# Reading the binding surface of CowN

An arginine stands on a helix of CowN, one turn from a second arginine, forming a positive patch beside aromatic and sulfur-containing side chains. The target was this N(2)-fixation sustaining protein from Alphaproteobacteria, and the binder was a helical miniprotein of 84 residues. All structures and changes in binding came from computation, not from experiment.

Target sequence: MDDAGGTPEADRYVSFRNIDCDGMAARLLPLALEHLAARGRLDNPFWARFAARAGAVAAHGAGGGDALYLVCSHVMYLAEVFEDPGGEAGRALLEAIEMQCC

Starting binder: HKSPEELFEELMEAVKNGDYEKLEELIEEMADNEEYMEYLKEQMIEHFNEEKAEMFMKRTKGNLEAFMDHVIDFLLWLLEKKAQ

In silico complex, binder last:
């Protein structure tokens, strides 16, 4: 039993929680883009490339693992994005994805 | 025969110049050489940590296209950090 991880979910029959890694990653990408845009970082060629890939994922659907692949390959870079003020939710979601899905 | 340091200098120059054809040639050469791969891992550890470097290597193992994408991202990130 892992009650330290902060992932409380139960089926009505005390079954194991299904972790929706694709859904979590798909939610992280818009948060990252909002933070990057708000701080003027999208002019940075590295982040511009990331944003283009995130946009392509949105256009082709996230259900095939494409969003998760992009997030997991950028965890070390995205950590900096959510260190800014207001980034607490994004940081928590990023950490959950890294710990549970990567 | 190029040292790992010399290979990395060529990689950084290629990404700086937007010479993606040369960049991909050099990355493919790096993928086939254990000494170059160990140096890449050391660079990842220096800028991040051992855990992140291991995950980088694990996620790209056996997939040259994924490896190229990840290395290009890392080199471009390094270039932009250097310019700050």
């Amino acid at each position: 039993m892992d009650d330290a991880g902060g992932t409380p979910e139960a089926d009505r029959y005390v079954s194991f929680r299904n972790i929706d890694c694709d859904g979590m990653a798909a939610r992280l990408l818009p948060l990252a883009l909002e933070h990057l845009a708000a701080r003027g970082r999208l002019d940075n060629p590295f982040w511009a490339r990331f944003a283009a890939r995130a946009g392509a994922v949105a256009a082709h659907g996230a259900g095939g693992g494409d969003a998760l692949y992009l997030v997991c390959s950028h965890v070390m870079y995205l950590a900096e994005v959510f260190e800014d003020p207001g980034g607490e939710a994004g940081r928590a979601l990023l950490e959950a994805i890294e710990m549970q899905c990567c | 025969h190029k040292s790992p340091e010399e290979l990395f200098e060529e990689l950084m120059e290629a990404v700086k110049n937007g010479d993606y054809e040369k960049l991909e040639e050099l990355i493919e050469e790096m993928a086939d050489n254990e000494e170059y791969m160990e140096y890449l891992k050391e660079q990842m550890i220096e800028h991040f940590n051992e855990e992140k470097a291991e995950m980088f290597m694990k996620r790209t193992k056996g997939n040259l296209e994924a490896f190229m994408d990840h290395v290009i991202d890392f080199l471009l990130w390094l270039l932009e950090k250097k310019a700050q």

The starting design met the target mainly through its fifth helix, with help from the third and fourth. A script chose the substitutions, all in the binder, and each mutant was compared with the template, meaning the best design so far.

## Mutant 1

Asp69 to His removed a salt bridge with the target's Arg49, and Leu76 to Tyr enlarged a side chain resting on the target's Phe46. Predicted binding was weaker. Tyr76 still met Phe46, but His69 only grazed Arg49. Histidine cannot supply a negative charge, which may explain the loss.

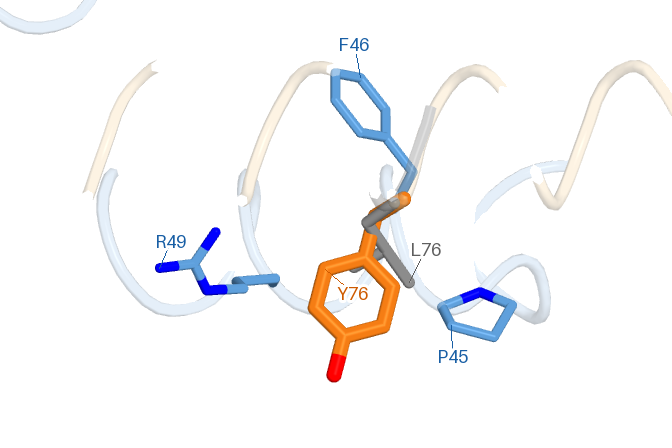
Leu76 to Tyr beside the target's Pro45, Phe46 and Arg49, with the old side chain gray, the new one orange and target residues blue. Each close-up shows one of several predicted models, with close polar atoms joined by dashes; the description keeps to bonds found in a majority of the models.

## Mutant 2

Lys52 to Ser shortened a residue that touched the target's Met76 and paired with its Glu98. Arg59 to Met replaced one that lay against the target's Cys72 and hydrogen-bonded to its backbone. Predicted binding was stronger, and this mutant became the template.

Ser52 gave up the salt bridge but stayed against Met76. Met59 spread across the target's Tyr69, Cys72 and Ser73, with a backbone hydrogen bond to Tyr69. A flexible, uncharged chain plausibly suited this patch, although either substitution could have supplied the gain.

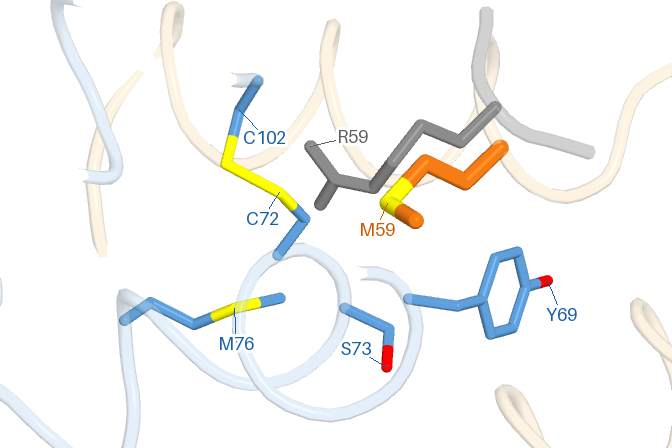
Arg59 to Met near the target's Tyr69, Cys72 and Ser73.

## Mutant 3

Asp69 to Trp and Asp73 to Gln removed two acids. Both had paired with the target's Arg49, and Asp73 also with its Arg53. The result was far weaker predicted binding. Trp69 leaned on Arg49, while Gln73 hydrogen-bonded to the target's Arg53, His74 and Ser73 backbone. These neutral contacts apparently could not replace the charge pairs.

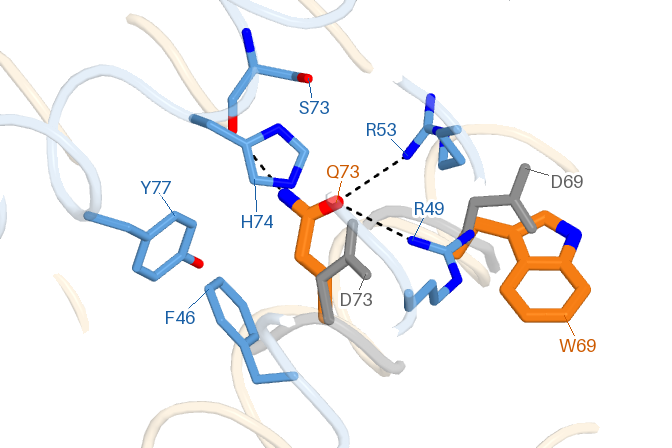
Asp73 to Gln and Asp69 to Trp facing the target's Arg49, Arg53 and His74.

## Mutant 4

Glu51 to Lys reversed a negative charge near the target's Glu98. Met59 to Phe and His70 to Tyr changed two residues touching the target's Tyr69 and Ser73, with His70 also hydrogen-bonded to Tyr69. Predicted binding weakened. Lys51 gained a salt bridge to Glu98, but Phe59 traded Ser73 for the target's Cys102, and Tyr70 kept only Ser73. Two larger rings may have fitted poorly together.

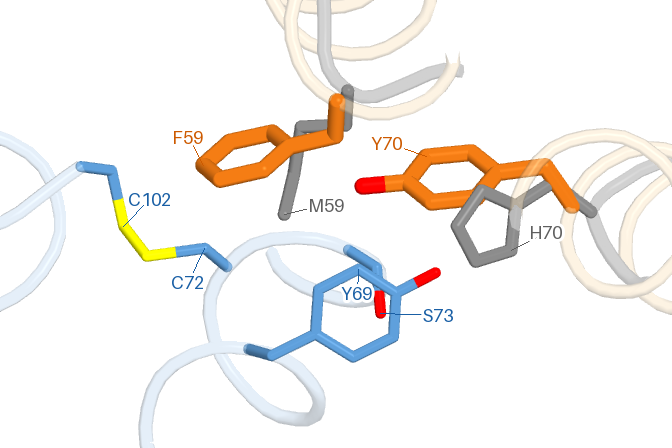
Met59 to Phe and His70 to Tyr around the target's Tyr69, Cys72, Ser73 and Cys102.

## Mutant 5

Ile72 to Tyr altered a contact with the target's Arg49, and Glu80 to Met altered one with its Asn44. Leu78 to Ala trimmed a residue with no lasting target contact. Together they gave stronger predicted binding, and all were carried into the new template.

Tyr72 lay against Arg49, Met80 covered Asn44 and the target's Pro45, and the binder's Leu76 now reached Pro45 too. Aromatic rings pair well with arginine, and methionine suits proline's nonpolar ring, so either could have helped. Ala78 remained out of contact.

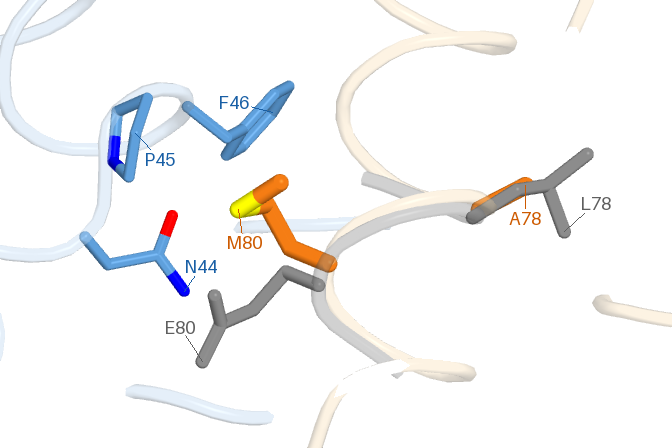
Glu80 to Met and Leu78 to Ala, shown with the target's Asn44, Pro45 and Phe46.

## Mutant 6

Leu75 to Val shortened a residue with no stable target partner, and Trp77 to Phe shrank the ring touching the target's Phe46 and Tyr77. Binding was predicted to be weaker. The smaller ring kept both partners, so the contacts offered no clear explanation.

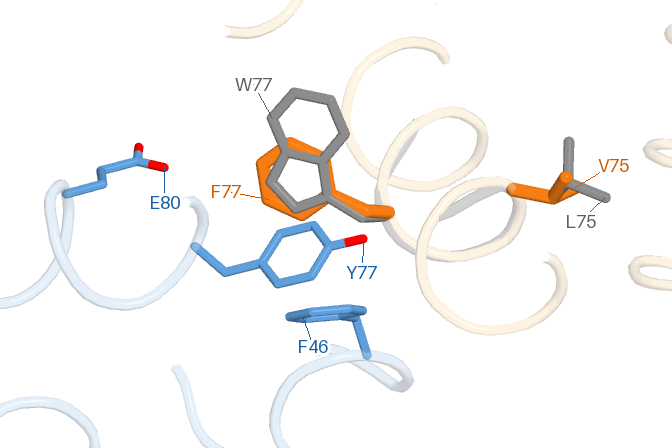
Trp77 to Phe and Leu75 to Val, shown with the target's Phe46, Tyr77 and Glu80.

## Mutant 7

Trp77 to Phe returned at the same aromatic patch, now with Met44 to Val, at a residue that only brushed the target's Met76. Predicted binding was essentially unchanged, and the template stayed. Val44 and the binder's Phe56 settled against Met76, while its Met59 and His70 lost some contacts. Either Leu75 to Val had caused the previous loss, or Val44 offset a cost of the smaller ring.

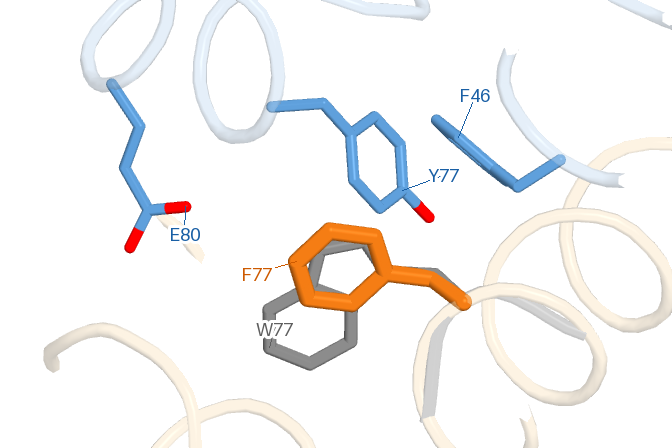
Trp77 to Phe beside the target's Phe46 and Tyr77.

## Mutant 8

Phe48 to Leu removed a ring from the target's Met76 and Tyr77, and Asp73 to Asn neutralized a partner of its Arg49 and Arg53. This pair weakened predicted binding. Leu48 kept both neighbors, but Asn73 offered only a hydrogen bond to Arg49. Asparagine nearly matches aspartate in shape, making the missing charge a likely contributor.

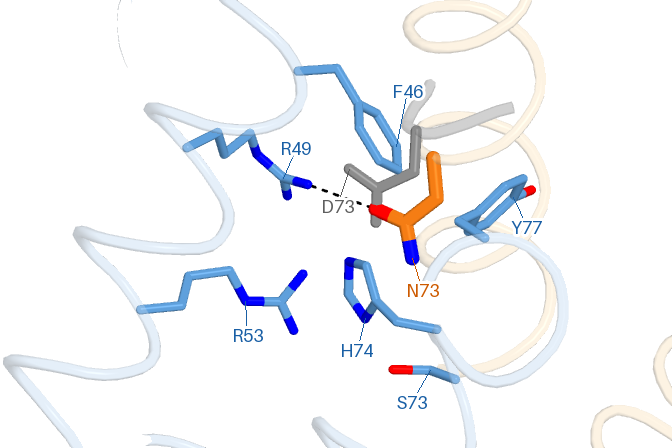
Asp73 to Asn near the target's Arg49 and Arg53.

## Mutant 9

The substitutions were Asp69 to Gln, His70 to Arg and Leu76 to Phe. In the template, Asp69 paired with both target arginines, His70 hydrogen-bonded to the target's Tyr69, and Leu76 touched its Pro45 and Phe46. Predicted binding came out weaker.

Gln69 exchanged its salt bridges for a hydrogen bond to Tyr69, Arg70 touched that tyrosine without bonding, and Phe76 added contact with Arg49. Removing an acid and adding a base probably matched this positive region poorly.

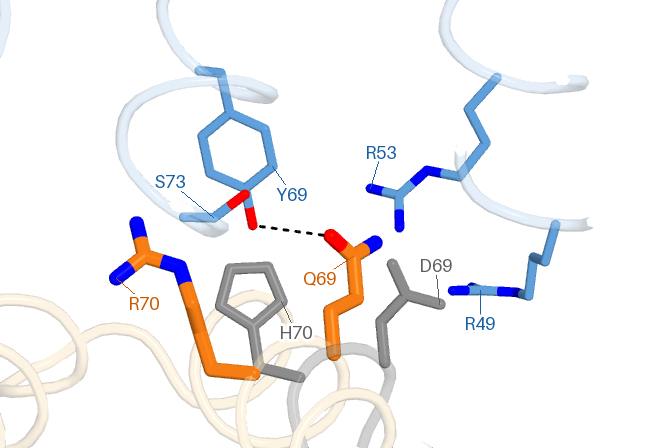
His70 to Arg and Asp69 to Gln near the target's Arg49, Arg53, Tyr69 and Ser73.

## Mutant 10

Asp73 to Glu lengthened an acid held by the target's Arg49 and Arg53, while Trp77 to Tyr changed the ring against its Phe46 and Tyr77. Weaker binding was predicted. Glu73 kept both salt bridges and hydrogen-bonded to the target's His74, and the new tyrosine added a hydrogen bond to the target's Glu80. The contacts left the loss unexplained.

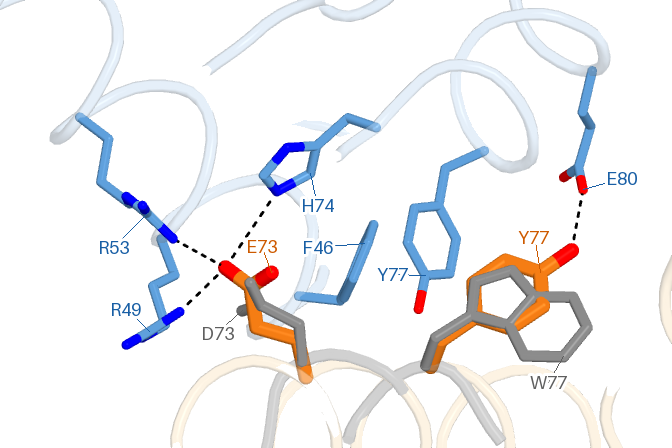
Asp73 to Glu and Trp77 to Tyr among the target's Phe46, Arg49, Arg53, His74, Tyr77 and Glu80.

## Mutant 11

Met44 to Val, at the edge of the target's Met76, and Trp77 to Phe, against its Phe46 and Tyr77, were joined by Met68 to Leu, which had no regular target contact. Predicted binding stayed about level, so the template was retained. Val44 again met Met76, Phe77 kept its aromatic partners, and Leu68 stayed out of contact. The resemblance to mutant 7 suggested that leucine was tolerated at binder position 68.

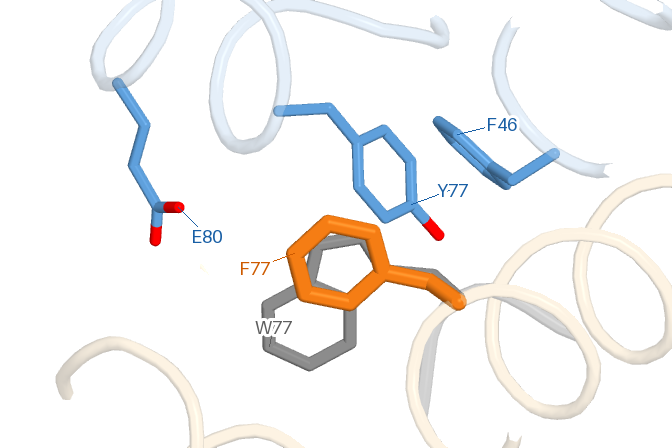
Trp77 to Phe with the target's Phe46, Tyr77 and Glu80.

## Mutant 12

Phe48 to Asn replaced the ring on the target's Met76 and Tyr77, and Phe56 to Leu replaced one that skimmed Met76. Predicted binding became much weaker. Asn48 hardly reached Met76, Leu56 had no consistent partner, and the binder's Met55 left the target's Cys102. The pair probably dismantled a hydrophobic patch, and may also have disturbed the binder's own packing.

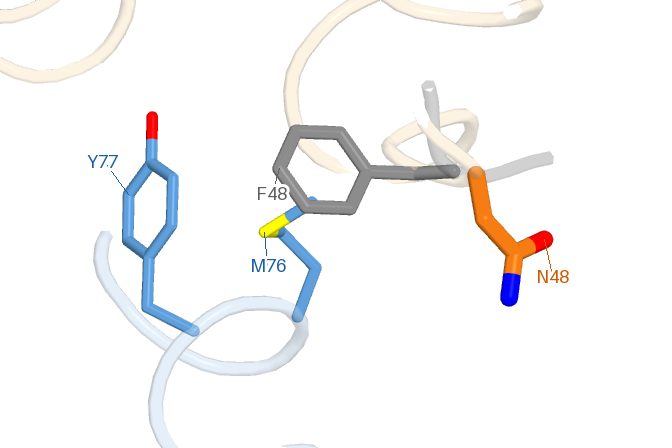
Phe48 to Asn beside the target's Met76 and Tyr77.

## Mutant 13

Phe48 to Leu, against the target's Met76 and Tyr77, came with Met59 to Ile, against its Tyr69, Cys72 and Ser73, and Met80 to Asn, against its Asn44 and Pro45. The mutant had far weaker predicted binding. Ile59 lost its hold on the target, though Leu48 and Asn80 kept their neighbors and Asn80 added a backbone hydrogen bond to Asn44. Reducing nonpolar coverage in several places at once was a plausible cause.

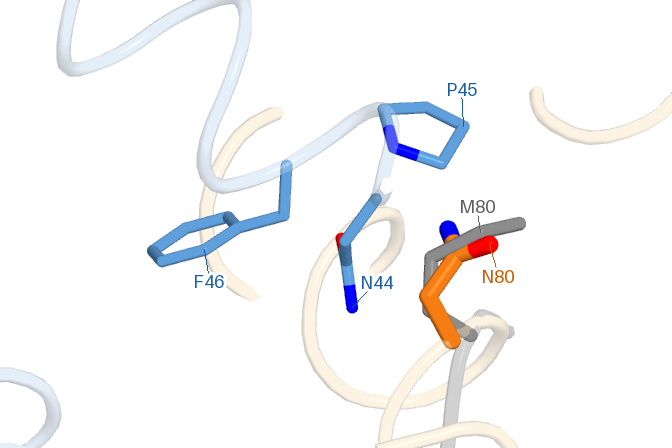
Met80 to Asn near the target's Asn44, Pro45 and Phe46.

## Mutant 14

His70 to Ile removed a hydrogen-bonding partner of the target's Tyr69, and Asp73 to Glu extended an acid paired with both target arginines. Predicted binding was weaker than the template's. Ile70 touched only the target's Ser73, while Glu73 kept its salt bridges. The lost tyrosine contact or the longer acid could have been responsible.

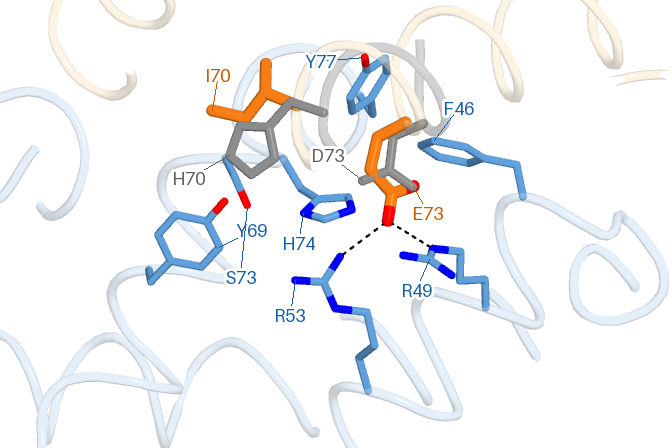
Asp73 to Glu and His70 to Ile near the target's Arg49, Arg53, Tyr69 and Ser73.

## Mutant 15

Asn49 to Ser changed a binder loop residue with no steady partner. Met59 to Asn and His70 to Tyr changed two that touched the target's Tyr69 and Ser73. There was little difference in predicted binding, and the template stood.

Asn59 only grazed the target's Cys72 and Cys102, but Tyr70 touched both Tyr69 and Ser73. Met59 was therefore dispensable in this combination, perhaps because a smaller neighbor gave the new tyrosine room that it lacked in mutant 4.

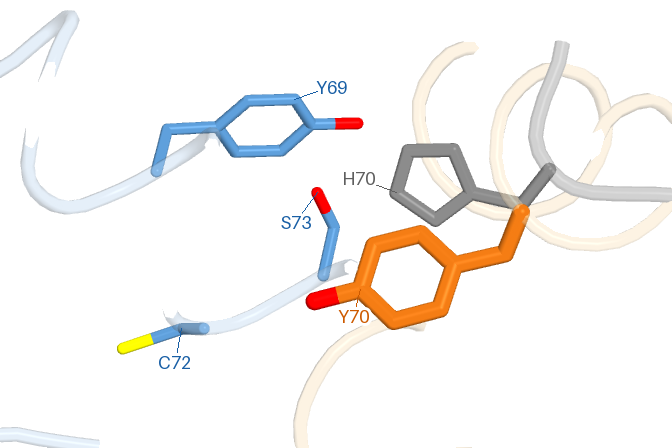
His70 to Tyr beside the target's Tyr69, Cys72 and Ser73.

## Mutant 16

Asp73 to Glu, at the target's arginine pair, was combined with Leu76 to Glu, on its Pro45 and Phe46. The prediction was for weaker binding. Glu73 retained the salt bridges, but Glu76 and the binder's Met80 both lost Pro45. A carboxylate probably suited that nonpolar surface poorly, though the longer acid at position 73 may also have contributed.

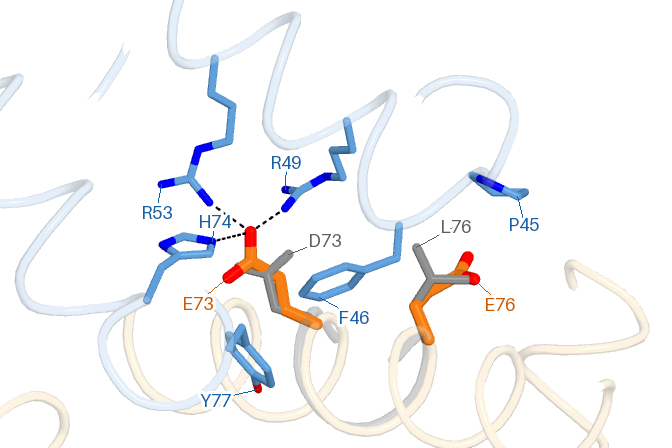
Asp73 to Glu and Leu76 to Glu with the target's Pro45, Phe46, Arg49 and Arg53.

## Mutant 17

Met44 to Gln and Phe56 to Ile changed two residues at the fringe of the target's Met76, and Leu76 to Lys replaced a contact with its Pro45 and Phe46. Predicted binding was far weaker. The binder could not be placed reliably, so no new contacts could be read. A positive charge on a nonpolar patch near the target's Arg49 was one possible cause, and disturbed packing within the binder was another.

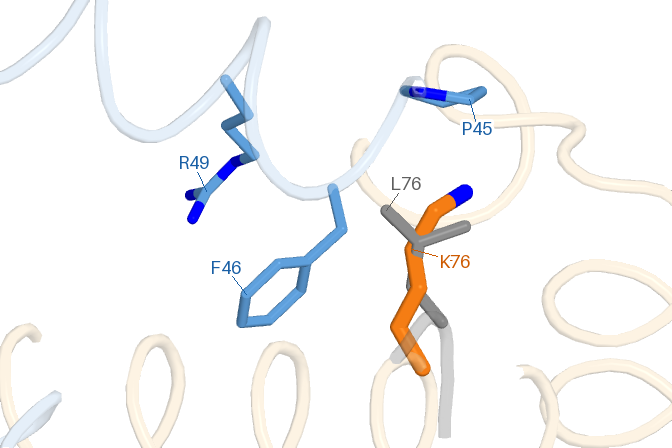
Leu76 to Lys, shown with the target's Pro45, Phe46 and Arg49.

## The resulting design

The best design was mutant 5, carrying Lys52 to Ser, Arg59 to Met, Ile72 to Tyr, Leu78 to Ala and Glu80 to Met. Its predicted binding was far stronger than the starting design's, and its interface was modelled with confidence.

Final binder: HKSPEELFEELMEAVKNGDYEKLEELIEEMADNEEYMEYLKEQMIEHFNEESAEMFMKMTKGNLEAFMDHVYDFLLWALMKKAQ

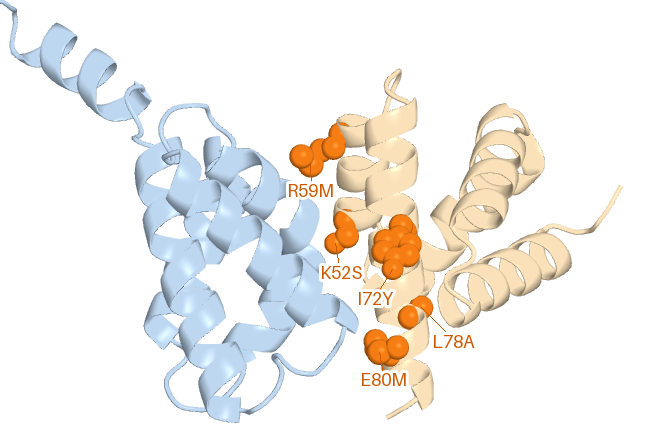
The whole final complex, with the target pale blue, the binder pale orange and side chains that differ from the start as orange spheres.

## What CowN wants from a binder

The predictions favored short acids at binder positions 69 and 73, facing the target's Arg49 and Arg53, with Tyr72 alongside. Around them they favored nonpolar coverage: Phe48 on the target's Met76 and Tyr77, Leu76 on its Pro45 and Phe46, Met80 on its Asn44 and Pro45, and an aromatic ring at position 77, where tryptophan was the safest choice.

The binder's Met59 and His70 covered the target's Tyr69 and Ser73, although asparagine and tyrosine served about as well in one mutant. Toward the edges, the binder's Ser52 touched the target's Met76, its Met55 touched Cys102, and its Lys81 paired with the target's Glu80.

The predictions argued against neutralizing either aspartate, lengthening Asp73, shrinking Phe48, or replacing Leu76 with a charged or aromatic residue. Every mutant combined substitutions, so these preferences were inferred from recurring patterns. An added hydrogen bond or salt bridge did not in itself ensure stronger predicted binding.